Side-chain swaps in a minibinder against an antirestriction protein

The target was an antirestriction protein from Gammaproteobacteria, with this sequence: MTELVLLSPEEIQKMRYDSFNQADLKAFQSLQAADYPTYSIAMAHTLYMWENTLFHEARRLSDNYRGAGIWETKSGFFVLQSDDVFTCETGYGETFELNALEFSIVANLFALSKVSIMSLNKNRDVNRRAVFFSDYIKDVISKNRDILNTRAIYILID

The starting minibinder had this sequence: MHEKVLEKLKQIKEELEAGNIKEAAELAEEIKEIMEANGVDMSRPRPKRQYLFLKMIILAKAEGDPGYAEVLDYYIEKEEELV

Backbone model:
């Protein structure tokens, strides 16, 4: 099975984050279809920082990523559409070969960690959103242990 | 291309500070035209998203949301890096 099982609306509400987070997630998933923004300015700011940081992190994480491909948004985070295998190395020399979904997960988590750090004590609205999406991705990982190399993911993001 | 886009972004900032929403919207359309003239496919996700962010910034100012300013400054900063 190659498709993620996503969190239900009930599961998202149980995350006990801000009341706007369910709307933020829905808006994120619809980003490529909209001719008019359906999201707040705070969400737009978060997205702008997130996307710029993501491409930097993807290039840093693996020499196999050369900037090609489209990142889709339907899973609630950016997922690279690729059949490539991405070699990623820990700071301790251990290497993992990730598919595009696993690579995307790692890249998004690093990017959102950086956005969280950059916004901390500077822009609460961006920080709260970066934290929400980071935790959302981690919950998706936990729900999909049967199709993800979760050991590799958790080791790479540590 | 990026020098012209940056000039228009700075003009948008000035127009929004003056409360000139329609003028800012016209400048945003000029940015889209500049990008298209330089071969950018505006139907691709990232350029489309950048254009929609501009429209969102202008809408936020029109609705009285001061949060527009920080986002616009970030956009300008990122464009300056490309010049």
């Amino acid at each position: 099975m190659t498709e993620l099982v996503l969190l239900s609306p009930e599961e998202i509400q149980k995350m006990r984050y801000d009341s706007f987070n369910q709307a933020d997630l829905k808006a994120f998933q619809s980003l490529q279809a909209a001719d008019y923004p359906t999201y707040s300015i705070a969400m737009a700011h978060t997205l702008y920082m997130w996307e710029n940081t993501l491409f930097h992190e993807a290039r840093r994480l693996s020499d196999n990523y050369r900037g090609a491909g489209i990142w889709e948004t339907k899973s609630g985070f950016f997922v690279l559409q690729s059949d490539d295998v991405f070699t990623c190395e820990t700071g301790y020399g251990e290497t993992f070969e990730l598919n595009a979904l696993e690579f995307s997960i790692v890249a998004n988590l690093f990017a959102l960690s950086k956005v969280s750090i950059m916004s901390l004590n500077k822009n609460r609205d961006v920080n709260r959103r970066a934290v929400f999406f980071s935790d959302y991705i981690k919950d998706v990982i936990s729900k999909n242990r049967d199709i993800l190399n979760t050991r590799a993911i958790y080791i790479l993001i540590d | 291309m990026h020098e012209k886009v940056l000039e228009k972004l700075k003009q948008i900032k000035e127009e929004l500070e003056a409360g000139n929403i329609k003028e800012a919207a016209e400048l945003a359309e000029e940015i889209k035209e500049i990008m298209e003239a330089n071969g950018v496919d505006m139907s691709r996700p990232r350029p489309k998203r950048q254009y929609l962010f501009l429209k969102m910034i202008i809408l936020a100012k029109a609705e009285g949301d001061p949060g527009y300013a920080e986002v616009l400054d970030y956009y300008i900063e990122k464009e300056e890096e490309l010049v």

Every structure and outcome here was a computed prediction, with no experimental measurement behind it.

Trial 1 was E79F, and under this swap the predicted interaction was essentially unaffected. Neither glutamate nor phenylalanine at this site on the binder's helix 4 kept steady contact with the target, so the ring apparently had nothing to rest on. Binder R49 and K78 picked up contacts elsewhere, but the starting design remained the incumbent, the best so far.

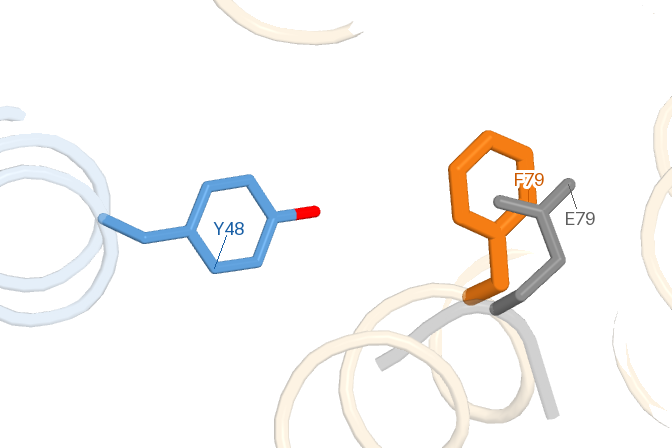
E79F near target Y48, with the old side chain gray, the new one orange and the target blue. Only one of the repeated predictions is pictured each time, with dashes for its possible hydrogen bonds; the text follows the consensus of the predictions, so the two can differ.

Trial 2 paired Q50W with V71Q. When the binder took these on, the result was a large predicted loss of binding. Binder Q50, on helix 3, had only grazed target Y48, while V71, on helix 4, had sat against target I41 and H45. A longer, polar glutamine may have suited that spot poorly, but the variant had no reliable pose, and either swap could have been responsible.

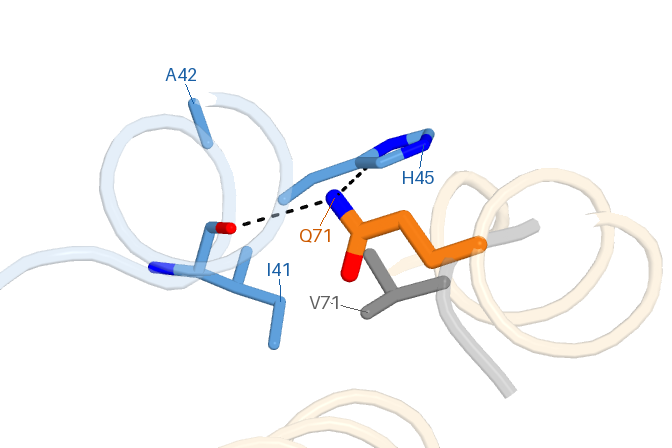
V71Q with target I41, A42 and H45.

Trial 3, R49N with F53M, likely disfavored complex formation. On helix 3, binder R49 had formed a salt bridge with target E51, and F53 had nestled among target Y39, A44, L47 and Y48. Asparagine lacks the charge and methionine the broad, flat ring, so either could have mattered. The new contacts could not be modelled with confidence.

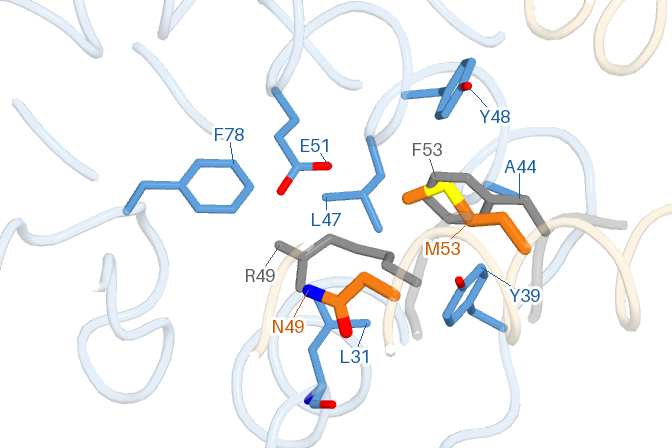
F53M and R49N with target Y39, A44, L47, Y48 and E51.

Trial 4 combined R46Y and L59P, and under this variant the computed interaction was strongly disfavored. Binder R46 had lain against target E51 and F55 and hydrogen-bonded to N52. Binder L59 had no lasting contact, but a proline there could have distorted helix 3. Without a dependable pose, that remained an inference.

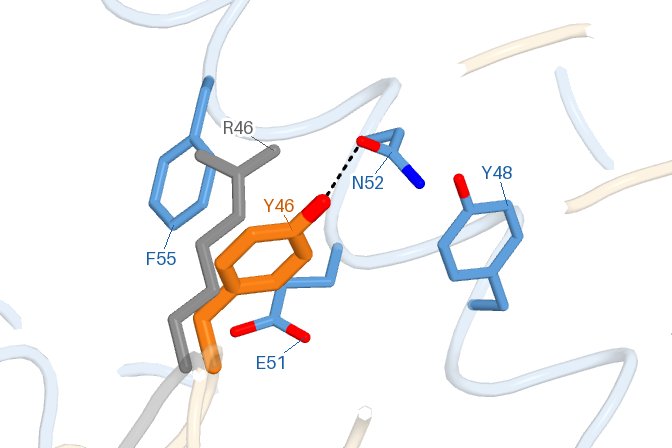
R46Y with target Y48, E51, N52 and F55.

In trial 5 the binder took on G67W and Y75V, and the result was little change in predicted binding. On helix 4, G67 had only brushed target I41, whereas the tryptophan reached target H45, M49, S119, N123 and V126. Valine, like the tyrosine, met target Y48. The pose shifted, however: binder Q50 gained hydrogen bonds, while E70, V71 and Y74 each lost a contact. Gains and losses may have cancelled, and the incumbent stayed.

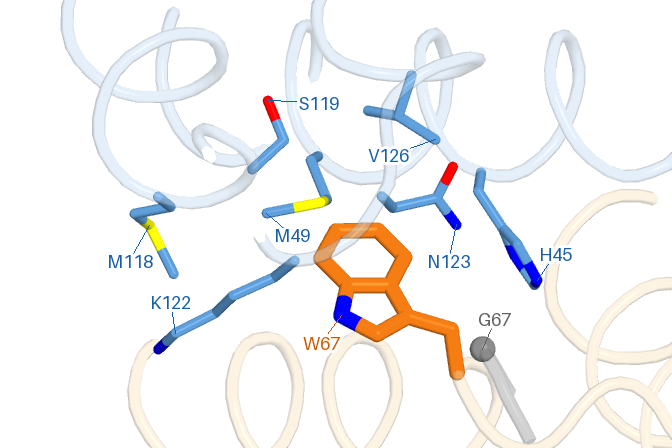
G67W with target H45, M49, S119, N123 and V126, the old binder laid onto the new pose.

Trial 6, R46H, likely left complex formation unaffected. Histidine preserved the arginine's packing against target E51 and F55, and hydrogen-bonded to E51 instead of N52. It looked like an even exchange of polar partners, and the swap was not kept.

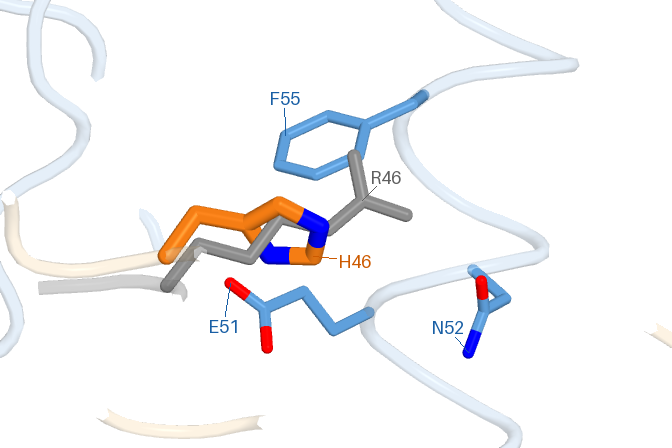
R46H with target E51, N52 and F55.

Trial 7 was L59P alone, under which the predicted interaction was disfavored. No trustworthy pose emerged, although the leucine had had no steady target contact to lose. Proline cannot donate a backbone hydrogen bond and tends to bend helices, so it probably disturbed helix 3, which carried much of the interface.

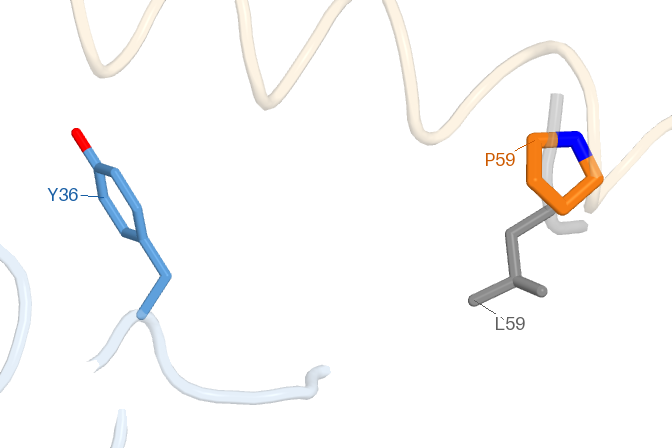
L59P near target Y36.

In trial 8 the binder took on F53Y and V71E, and the result was a steep loss of modelled binding. Binder F53 had packed around target A44 and Y48, and V71 against target I41 and H45. Burying a hydroxyl or a carboxylate without a partner is costly, which could explain the loss, though the new side chains could not be placed reliably.

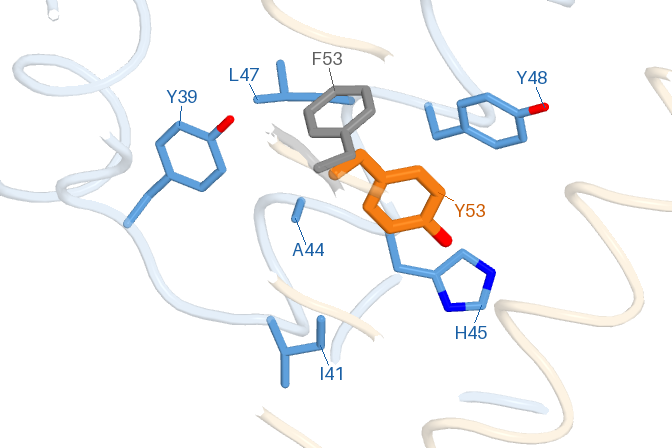
F53Y with target Y39, A44, L47 and Y48.

Trial 9, V71A, likely favored complex formation, and by a wide margin. Alanine touched the same target residues as valine, I41 and H45, and binder F53 now reached H45 too. Valine branches close to the backbone and may have propped the helices apart, whereas a lone methyl group could let them settle together. This variant became the incumbent.

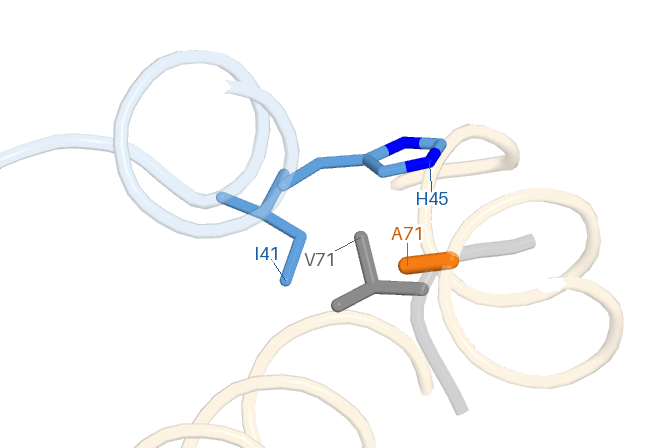
V71A with target I41 and H45.

Trial 10 joined R46H to L59R, and under this variant the predicted interaction was favored. Histidine again traded a hydrogen bond with target N52 for one with E51. Where leucine had made no steady contact, R59 lay against target Y36 and hydrogen-bonded to it and to the backbone of target P37. The earlier neutral result for R46H pointed toward the arginine, but it came from a different background. Both swaps were carried forward.

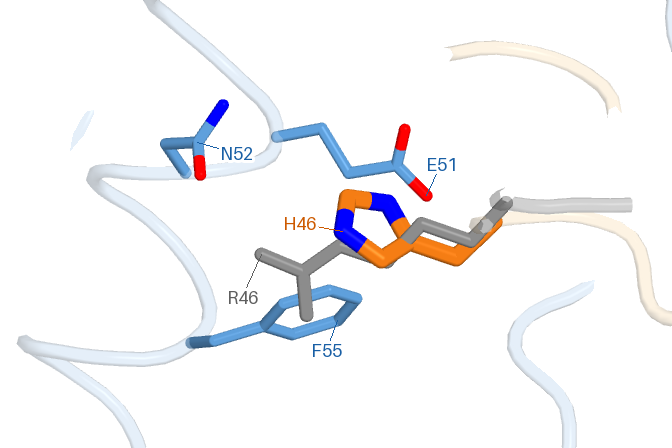
R46H beside target E51, N52 and F55.

In trial 11 the binder took on E70K, with no real change in expected binding. The glutamate, on helix 4, had touched and hydrogen-bonded to target N123; lysine bonded to the backbone of target K122 instead. This target loop seemed to accept either charge, given a hydrogen bond. The incumbent kept E70.

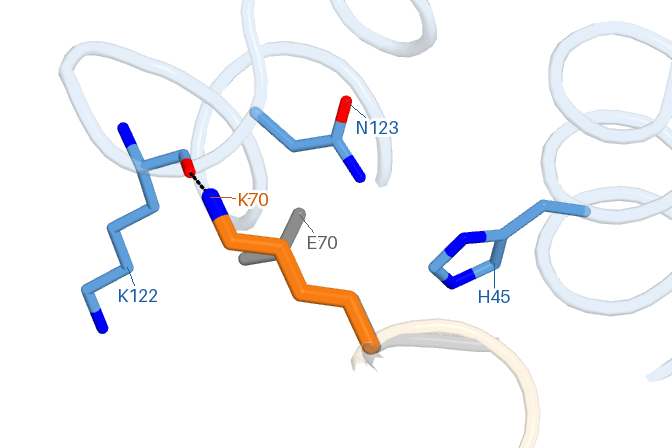
E70K with target H45, K122 and N123.

Trial 12, E70H with A71I, likely disfavored complex formation severely. Histidine gave up the hydrogen bond to target N123 and leaned on H45. Isoleucine met target A44, H45 and Y48, where alanine had met I41 and H45. Renewed crowding at binder position 71 was plausible, but its effect could not be separated from the lost bond.

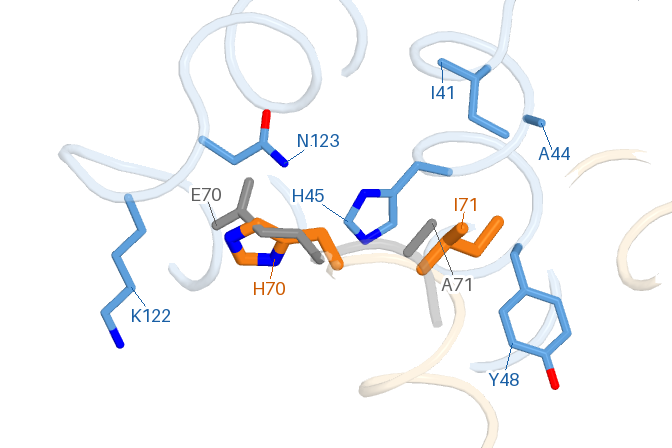
A71I and E70H with target I41, A44, H45, Y48 and N123.

Trial 13 brought R49Q and E70T, under which the computed interaction was heavily disfavored. Binder R49 had rested on target L31 and formed a salt bridge with E51, and glutamine scarcely reached either. Threonine lost the glutamate's bond to target N123. Both replacements were shorter and uncharged, and a new contact between binder K78 and target N52 apparently did not compensate.

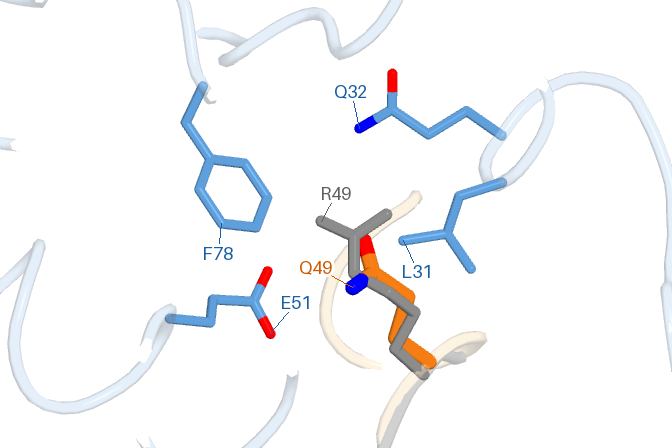
R49Q with target L31, Q32, E51 and F78.

In trial 14 the binder took on Q50W alone, and the result was a large predicted loss of binding. Both side chains touched and hydrogen-bonded to target Y48, so the local contacts did not explain it. Elsewhere, binder K48 lost its salt bridge to target D35, and binder F53 exchanged target H45 for Y39 and L47. The bulky ring may have nudged helix 3 out of place.

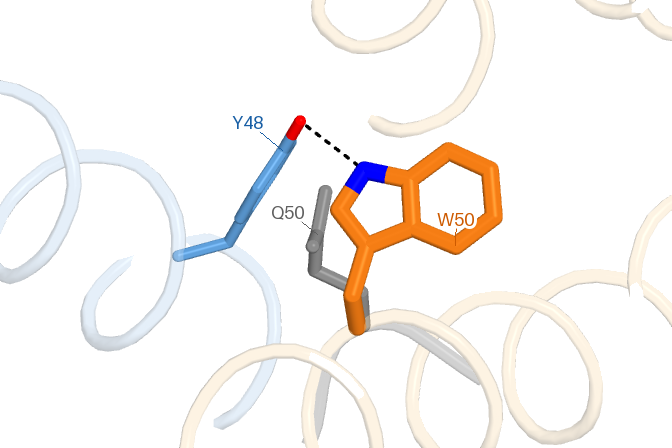
Q50W with target Y48.

Trial 15, K48H with Y68L, likely disfavored complex formation sharply. Binder K48, on helix 3, had held a salt bridge with target D35, which a shorter, mostly neutral histidine would struggle to keep. Binder Y68, on helix 4, had only skimmed target I41, though it might have supported the binder's own fold. The pose was too uncertain to assign blame.

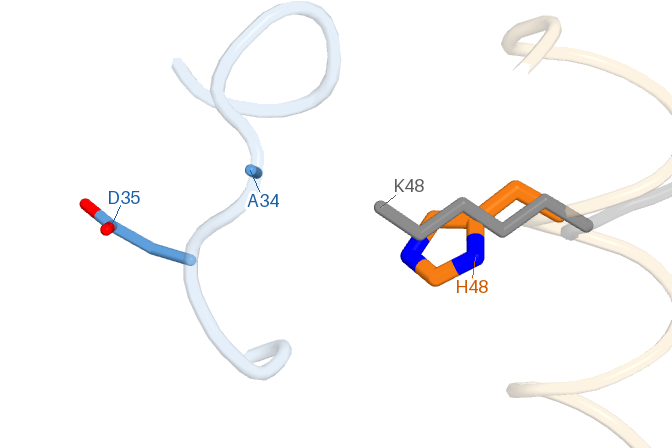
K48H with target A34 and D35.

Trial 16 combined R44L and Y75R, and under this variant the predicted interaction was favored. In a binder loop, R44 had grazed target G69, and leucine grazed I70 instead. On helix 4, arginine lay against target Y48, as the tyrosine had. Arginine can stack on aromatic rings, but these similar contacts did not explain the gain or single out either swap. Both entered the incumbent.

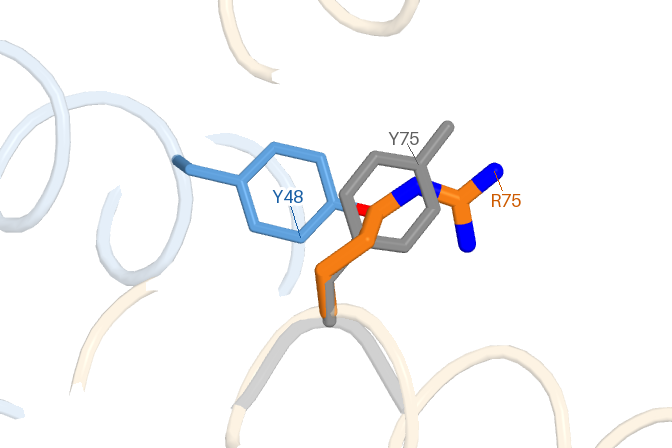
Y75R with target Y48.

In trial 17 the binder took on Y74F and E79Y, and the result was a loss of modelled binding. Phenylalanine retained the tyrosine's packing against target Y48 and M49, and binder position 79 still had no steady partner. The missing hydroxyl or the lost surface charge may have mattered, but the contacts offered no answer.

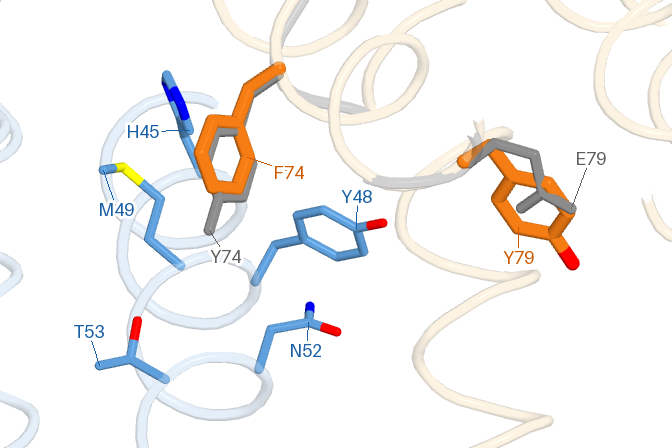
Y74F and E79Y with target H45, Y48, M49 and N52.

Trial 18, D65F with A71H, likely disfavored complex formation strongly. Binder D65, in a loop, had brushed target I41, and phenylalanine found no stable contact. Histidine kept alanine's neighbors, target I41 and H45, and even added a hydrogen bond to H45. Yet binder A60 came away from target I41, and binder P45 from target I70, as might happen if a large residue at 71 wedged the surfaces apart.

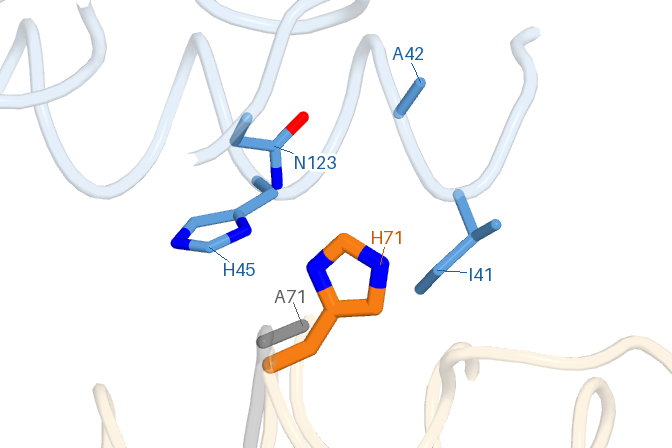
A71H with target I41, A42, H45 and N123.

The best design overall came from trial 16. It carried R44L, R46H, L59R, V71A and Y75R, ranked far above the start, and had a confidently predicted interface.

Its sequence was: MHEKVLEKLKQIKEELEAGNIKEAAELAEEIKEIMEANGVDMSLPHPKRQYLFLKMIIRAKAEGDPGYAEALDYRIEKEEELV

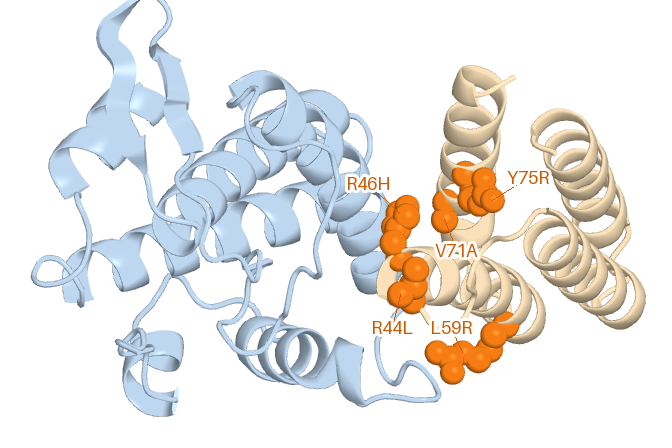
The whole final complex, with the target pale blue, the binder pale orange and side chains that differ from the start as orange spheres.

So what did this target want from a binder? The predictions favored helices 3 and 4 lying close against the target helix that bore I41, A44, H45 and Y48. At the center, binder F53 supplied an aromatic ring, M56 and A60 added nonpolar packing, and Y74 covered target Y48 and M49. The clearest preference was for a small side chain at binder position 71. Alanine far outranked valine, and every variant with glutamine, glutamate, isoleucine or histidine there fared much worse, although each carried a second swap.

Around that center, the predictions favored polar side chains long enough to reach their partners: binder K48 and R49 for salt bridges with target D35 and E51, and Q50 for a hydrogen bond with target Y48. Binder position 46 accepted arginine or histidine, and position 70 glutamate or lysine. Arginine at 59, reaching the target loop around Y36, and arginine at 75, against target Y48, each belonged to a favored pair of swaps.

The predictions argued against proline at 59 in helix 3 and tryptophan at 50 and, on the weaker evidence of paired swaps, against replacing binder F53 or removing the positive charges at 48 and 49. An aromatic ring at binder position 79 brought no benefit, and extra contacts alone were a poor guide. The favored designs appeared to fit closely in the middle while keeping their polar partners at the rim.